# Changing a minibinder against a YubB ferredoxin-like protein

The target was a YubB ferredoxin-like domain-containing protein from Brevibacillus.

Target sequence: MAEELLYFTCKINNNDSFNELKSLFNKLKTAKEAGKLHDGDYVLWKSFFTEEKWSKFWNPSQQELDEYWSLYYSLPAEERDTDPRLNVPWDFESWLDAIASAEYTLVSCESVDQNLGRLEYDAWAFPYGSADTLRFLLRVFDCDIIEEETGYRK

Starting minibinder sequence: RSRALRRLLRMARAVQLFRAGEEDEIDFDAVFDPDGPVPEDPPDLAALLEAPAPTLQRLFFMYPYLRRRR

This is the structural model for those sequences.
Amino acid sequence: MAEELLYFTCKINNNDSFNELKSLFNKLKTAKEAGKLHDGDYVLWKSFFTEEKWSKFWNPSQQELDEYWSLYYSLPAEERDTDPRLNVPWDFESWLDAIASAEYTLVSCESVDQNLGRLEYDAWAFPYGSADTLRFLLRVFDCDIIEEETGYRK
Amino acid sequence: RSRALRRLLRMARAVQLFRAGEEDEIDFDAVFDPDGPVPEDPPDLAALLEAPAPTLQRLFFMYPYLRRRR
Repeated sequence: MAEELLYFTCKINNNDSFNELKSLFNKLKTAKEAGKLHDGDYVLWKSFFTEEKWSKFWNPSQQELDEYWSLYYSLPAEERDTDPRLNVPWDFESWLDAIASAEYTLVSCESVDQNLGRLEYDAWAFPYGSADTLRFLLRVFDCDIIEEETGYRK
Repeated sequence: RSRALRRLLRMARAVQLFRAGEEDEIDFDAVFDPDGPVPEDPPDLAALLEAPAPTLQRLFFMYPYLRRRR
């Protein structure tokens, strides 16, 4: 038996979006393997998202960003991870940088059945927080996650 | 890949500092430098595994914010 990959299984709500996701996933996979997911290439990567999908990322104005940090500093440290006012979507640049930094290889993103998709990856070190970036990717492309194996090894 | 491990250790230290409310102690330039050093007292990488998603997000977007204000 081959070693098991980490994965998400999802419901495909829009086949066109999932086909776009498959195309993007393969571009991310190739670029990450080549070490080319870097700062400064954000214009290229943004170009693969429709306006509708782009709108799902957090794109704050400077004022909104200042308000975020003002709220952050107004809270005791123990409340900062759970306060819903600080629960924002990934901004695009941070999302891409986190995928670039993650210690995993992207393996496949394919349909398994008419309405089921599967995204697989292989962590060689630790699968840190980066699972959340893949979770977010699936949600941007209108996939509902129904099962995941993403995490801790006891 | 020792560069990757060293970066992960710096990220783990930064996460510990965020969660302790000591984020002003974080050396963000070192965190994002591919050739940055191993932290002096390297933390357990479990800190990254257990990091809440908002903490990890903050690691990646606080640095640009601080640079823009200075």

All structures and binding effects described here were predicted by computer, and none was measured in a laboratory.

## 1. A20F

Weaker binding was computed for A20F. In the binder's first helix, Ala20 had only grazed the target's Ala77. With phenylalanine there, the binder could not be placed reliably on the target. The ring may have been too bulky, but no contacts were available to confirm that.

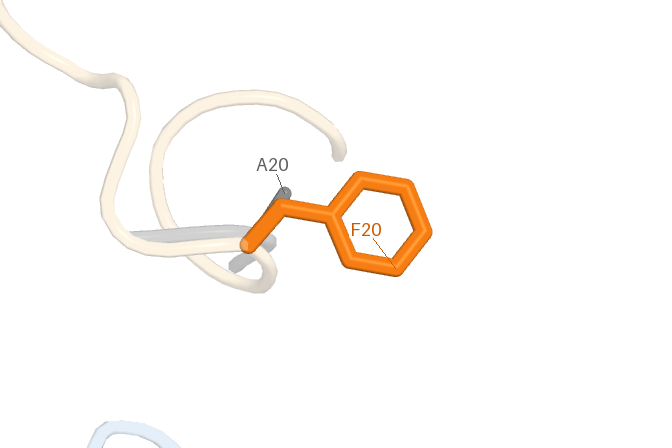
A20F, with the old side chain in gray and the new in orange; target residues, otherwise blue, are too distant to appear. Throughout, dashed lines are the polar contacts of just the one model drawn; the text counts only contacts that most of the models share.

## 2. L8Q

Variant L8Q was predicted to bind about as well as the running best, still the starting design, and was not kept. The binder's Leu8, in helix 1, had rested against the target's Glu103 and Tyr128. Glutamine instead leaned on the target's Phe126 and hydrogen-bonded to its backbone. Elsewhere, the binder's Arg1 gained a hydrogen bond and its Arg69 lost a salt bridge, in what seemed an even trade overall.

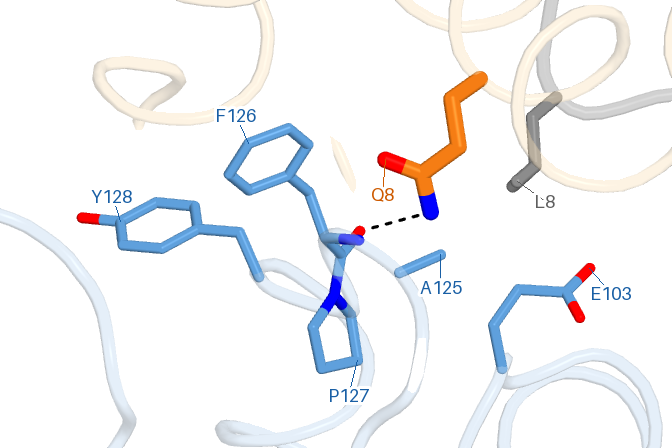
L8Q beside the target's Glu103, Phe126 and Tyr128.

## 3. Y65H

With Y65H, predicted affinity worsened. Tyr65, in the binder's fourth helix, had lain against the target's Leu65 and Trp69, and the variant gave no dependable bound structure. Histidine is smaller and more polar, so it probably covered that hydrophobic patch less well.

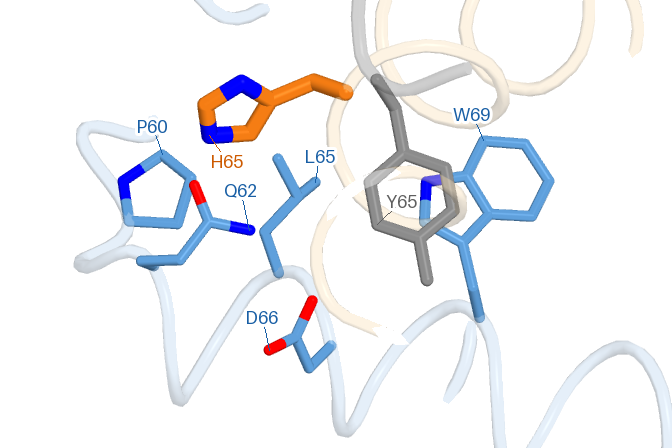
Y65H laid onto the earlier design's pose, near the target's Leu65, Asp66 and Trp69.

## 4. L56I/F60Y

The prediction flagged L56I/F60Y as making little difference to affinity, and the pair was not kept. In the binder's helix 4, Ile56 touched the target's Gly129, as leucine had. Tyr60 retained phenylalanine's packing against the target's Ser94, Asp97 and Ala98, reached Trp90 and hydrogen-bonded to Ser101. These additions brought no evident net benefit.

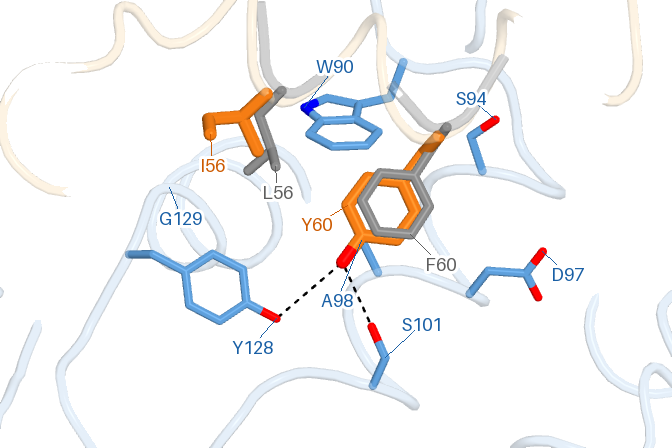
L56I/F60Y among the target's Trp90, Asp97, Ser101 and Gly129.

## 5. F61Y/M62I

The F61Y/M62I variant was predicted to lose affinity. In helix 4, the binder's Phe61 had nestled among the target's Trp58, Tyr68 and Trp69, with the binder's Met62 also against Trp69. No trustworthy complex emerged for the variant. A hydroxyl may have suited that aromatic cluster poorly, or branched isoleucine may have fitted worse than flexible methionine; the effects could not be separated.

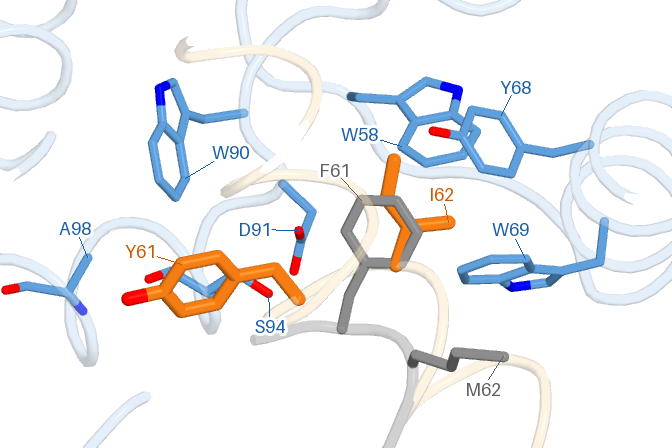
F61Y/M62I laid onto the earlier design's pose, with the target's Trp58, Tyr68 and Trp69.

## 6. L8A/L56E

Computed binding was weaker for L8A/L56E. The binder's Leu8 had contacted the target's Glu103 and Tyr128, and its Leu56 the target's Gly129, but the variant's placement was uncertain. Lost packing at position 8, a new charge at 56, or both could have been responsible. The starting design remained the running best.

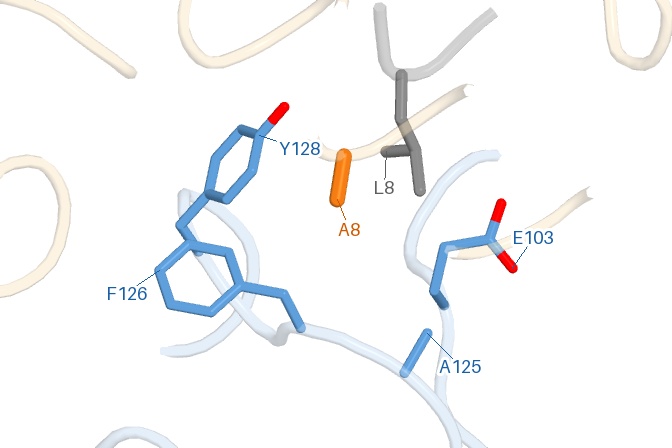
The L8A change near the target's Glu103, Phe126 and Tyr128.

## 7. F60Y/P64V

Variant F60Y/P64V was modelled as an improved binder and became the running best. The binder's Tyr60 stayed against the target's Asp97 and Ala98 and hydrogen-bonded to Ser101, which phenylalanine had merely touched. Where Pro64 had made no lasting contact, Val64 met the target's Glu93 and Ser94. Removing proline may also have steadied helix 4, although this comparison alone could not divide the credit.

Elsewhere, the binder's Phe18 and Arg58 gained packing, while its Arg7 lost a hydrogen bond and its Arg69 a salt bridge.

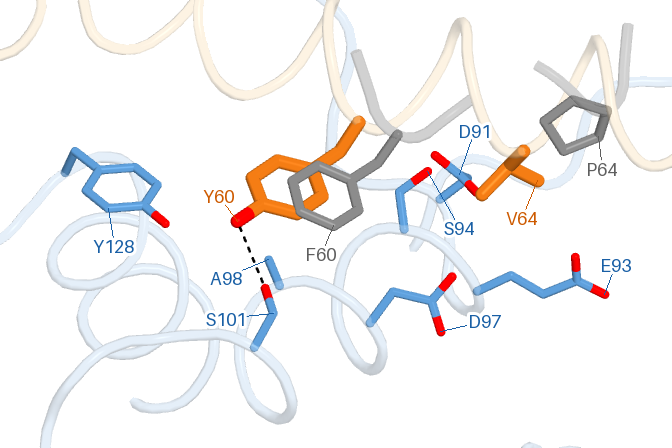
F60Y/P64V with the target's Glu93, Ser94, Asp97 and Ser101.

## 8. L56I

With L56I, predicted affinity improved greatly, and the change was carried forward. The binder's Leu56 had touched the target's Tyr128 and Gly129, whereas Ile56 had no consistent target partner. The neighboring Thr55 gained packing against the target's Asp81, but the contacts hardly explained so large a gain.

This design differed from variant 4 only by P64V, which suggested that Val64 mattered, at least alongside Ile56 and Tyr60.

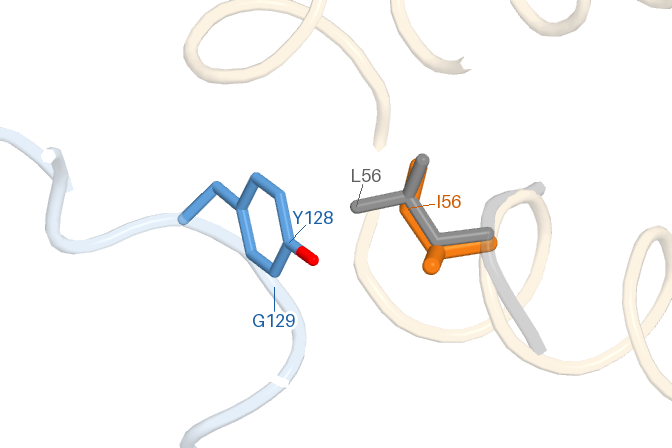
L56I beside the target's Tyr128 and Gly129.

## 9. Y65Q

Y65Q was flagged for a predicted loss of affinity. The binder's Tyr65 had covered the target's Leu65 and Trp69, while glutamine only brushed Leu65. The binder's Leu49 and Thr55 also lost packing. Together with the histidine result, this pointed to a need for a large aromatic surface at position 65.

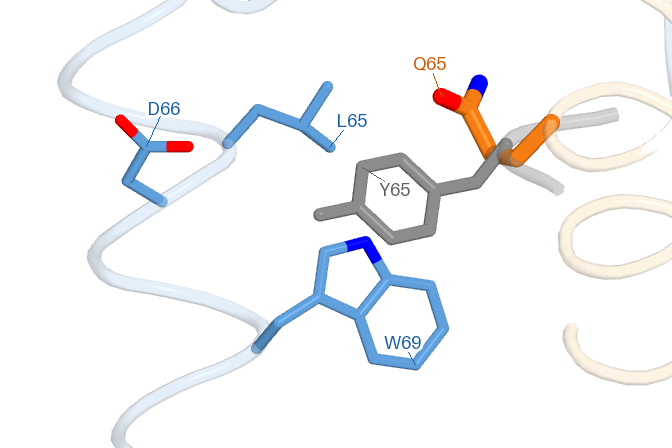
Y65Q near the target's Leu65, Asp66 and Trp69.

## 10. L8E

The L8E variant was predicted to lose a great deal of affinity. The binder's residue 8 left the target's Glu103 and Tyr128 for Ala125 and Phe126, hydrogen-bonding to the latter's backbone. Neutral glutamine had made a similar move harmlessly in the starting design, so the likely problem was negative charge near the target's Glu103.

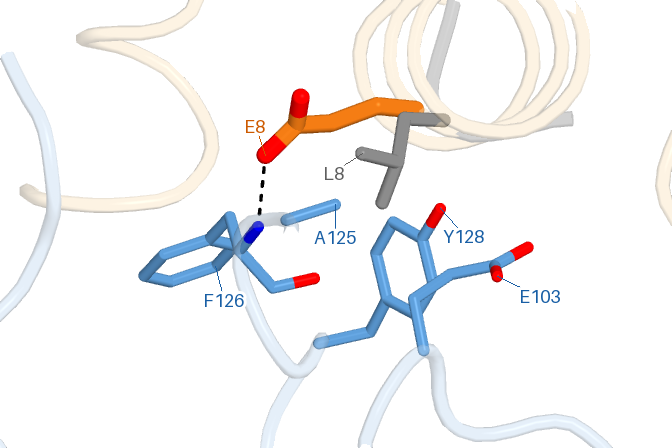
L8E with the target's Glu103, Ala125, Phe126 and Tyr128.

## 11. A4Q

Essentially unaltered binding was computed for A4Q, which was not kept. In helix 1, the binder's Ala4 had touched the target's Trp124, and glutamine preserved that contact while reaching Glu103. The added packing may have been offset by the cost of ordering a flexible side chain.

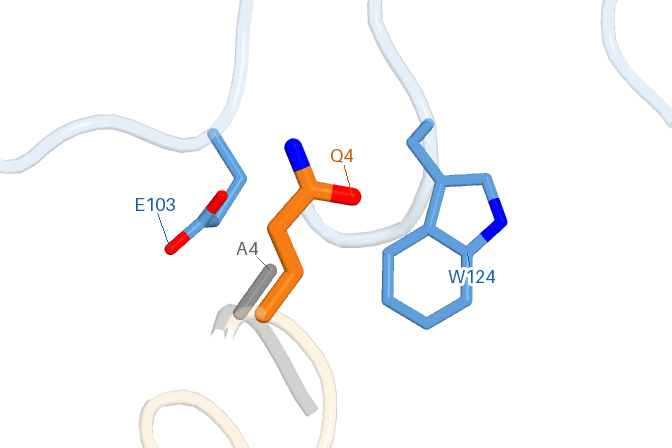
A4Q beside the target's Glu103 and Trp124.

## 12. R19E

Variant R19E behaved as a poorer binder in the prediction. Arg19, in the binder's helix 1, had formed a salt bridge with the target's Asp81. Glutamate could not, and instead packed against and hydrogen-bonded to the target's Tyr73. The binder shifted, gaining some contacts but losing others, including the salt bridge from its Glu23 to the target's Arg80. Charge pairing here probably helped hold it in position.

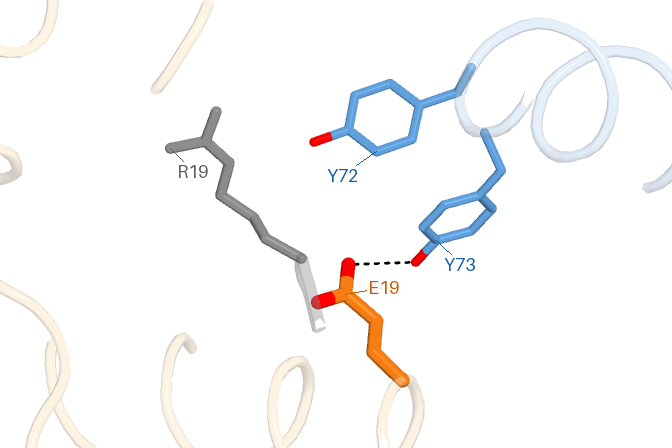
R19E, with the old binder laid onto the new pose, near the target's Tyr72 and Tyr73.

## 13. Q57P

With Q57P, predicted affinity worsened sharply. The binder's Gln57, in helix 4, had hydrogen-bonded to the backbone of the target's Val88 and Pro89 while resting on Trp90. Proline kept only the packing, and the binder's nearby Ala53 and Thr55 lost contacts too. Proline cannot donate hydrogen bonds, so it probably both released the target's loop and distorted the helix.

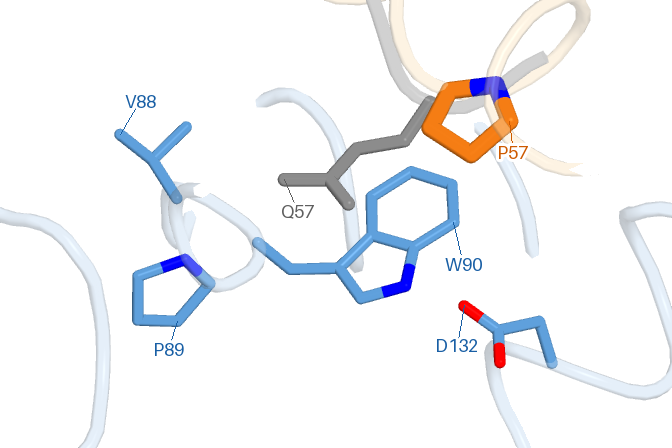
Q57P with the target's Val88, Pro89 and Trp90.

## 14. R7S

The prediction flagged an affinity gain for R7S, which joined the running best. In helix 1, the binder's Arg7 had lain against the target's Ser101 and hydrogen-bonded to its backbone. Serine touched and hydrogen-bonded to the target's Glu103 instead. A short side chain has less freedom to lose on binding, which may have favored the exchange.

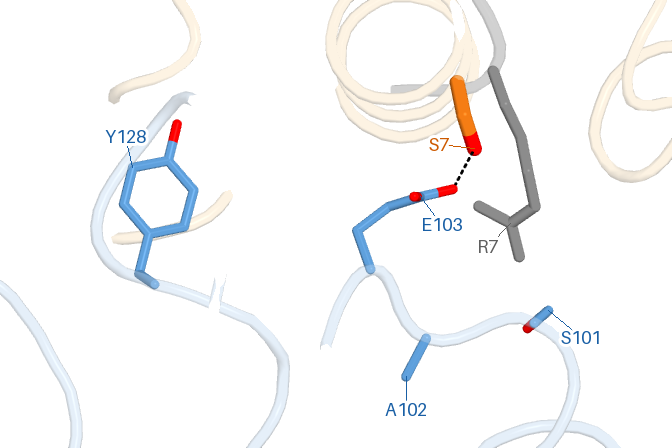
R7S near the target's Ser101 and Glu103.

## 15. A53P

The A53P variant was predicted to bind far more weakly. Near the start of the binder's helix 4, proline touched the target's Asp132 just as alanine had, so the local contact did not explain the drop. Farther away, the binder's Leu8, Leu45 and Leu49 lost packing against the target's Glu103, Phe126 and Tyr128, respectively. The rigid ring may have altered how the helices sat together.

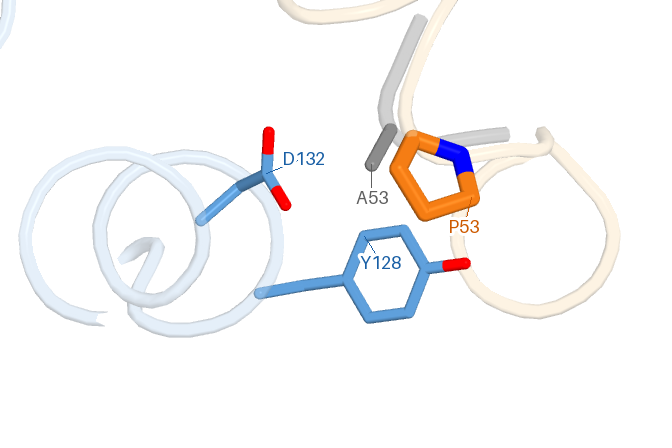
A53P with the target's Tyr128 and Asp132.

## 16. I56N

Much weaker binding was computed for I56N. The binder's Ile56 had lacked a stable target contact, and asparagine only skimmed the target's Tyr128 and Gly129. Polar contacts appeared elsewhere, but the binder's Leu8, Leu45 and Thr55 lost packing. Isoleucine may therefore have supported the binder's own hydrophobic packing in a way that polar asparagine could not.

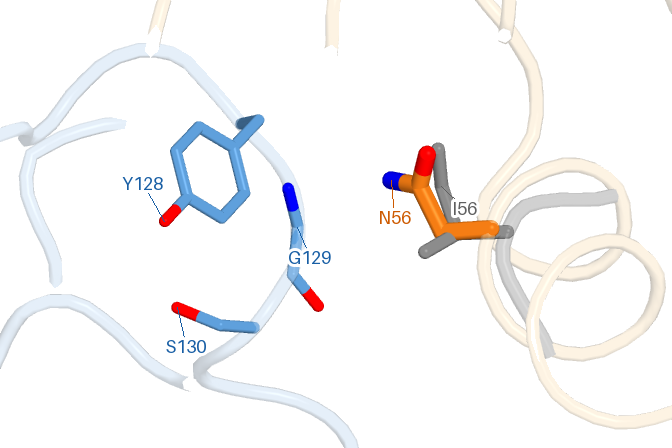
I56N beside the target's Tyr128, Gly129 and Ser130.

## What this target wants from a binder

The best design overall was variant 14, which carried R7S/L56I/F60Y/P64V and was predicted to bind far better than the start, with a confidently modelled interface.

Final sequence: RSRALRSLLRMARAVQLFRAGEEDEIDFDAVFDPDGPVPEDPPDLAALLEAPAPTIQRLYFMYVYLRRRR

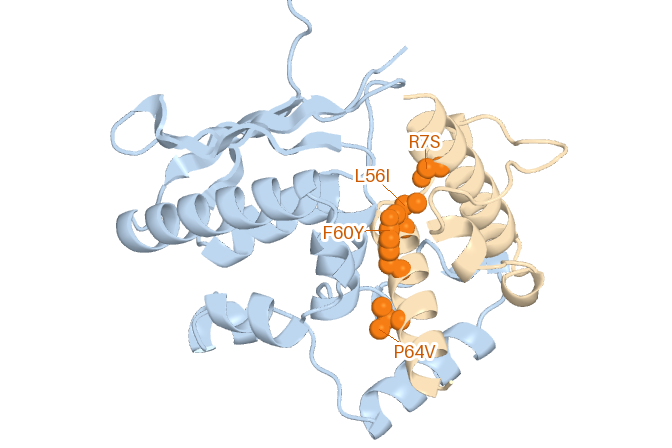
The final complex, with the target pale blue, the binder pale orange and side chains that differ from the start as orange spheres.

The predictions favored an interface centered on the binder's helix 4. Its Phe61, Met62 and Tyr65 supplied aromatic and hydrophobic surface around the target's Trp69, while its Thr55, Gln57 and Arg58 supplied hydrogen bonds. The preferred combination on that helix was isoleucine at 56, tyrosine at 60 and valine at 64, with isoleucine apparently helping indirectly.

Around this center, the predictions favored a small hydrogen-bonding serine at binder position 7, an uncharged leucine or glutamine at 8, and a positive arginine at 19 facing the target's Asp81. The leucines of the binder's helix 3 covered the target's Phe126 and Tyr128, though they were never varied.

They argued against negative charge at binder positions 8 and 19, a bulky ring at 20, proline at 53 or 57, a polar residue at 56, the F61Y/M62I pair, and smaller polar replacements for Tyr65.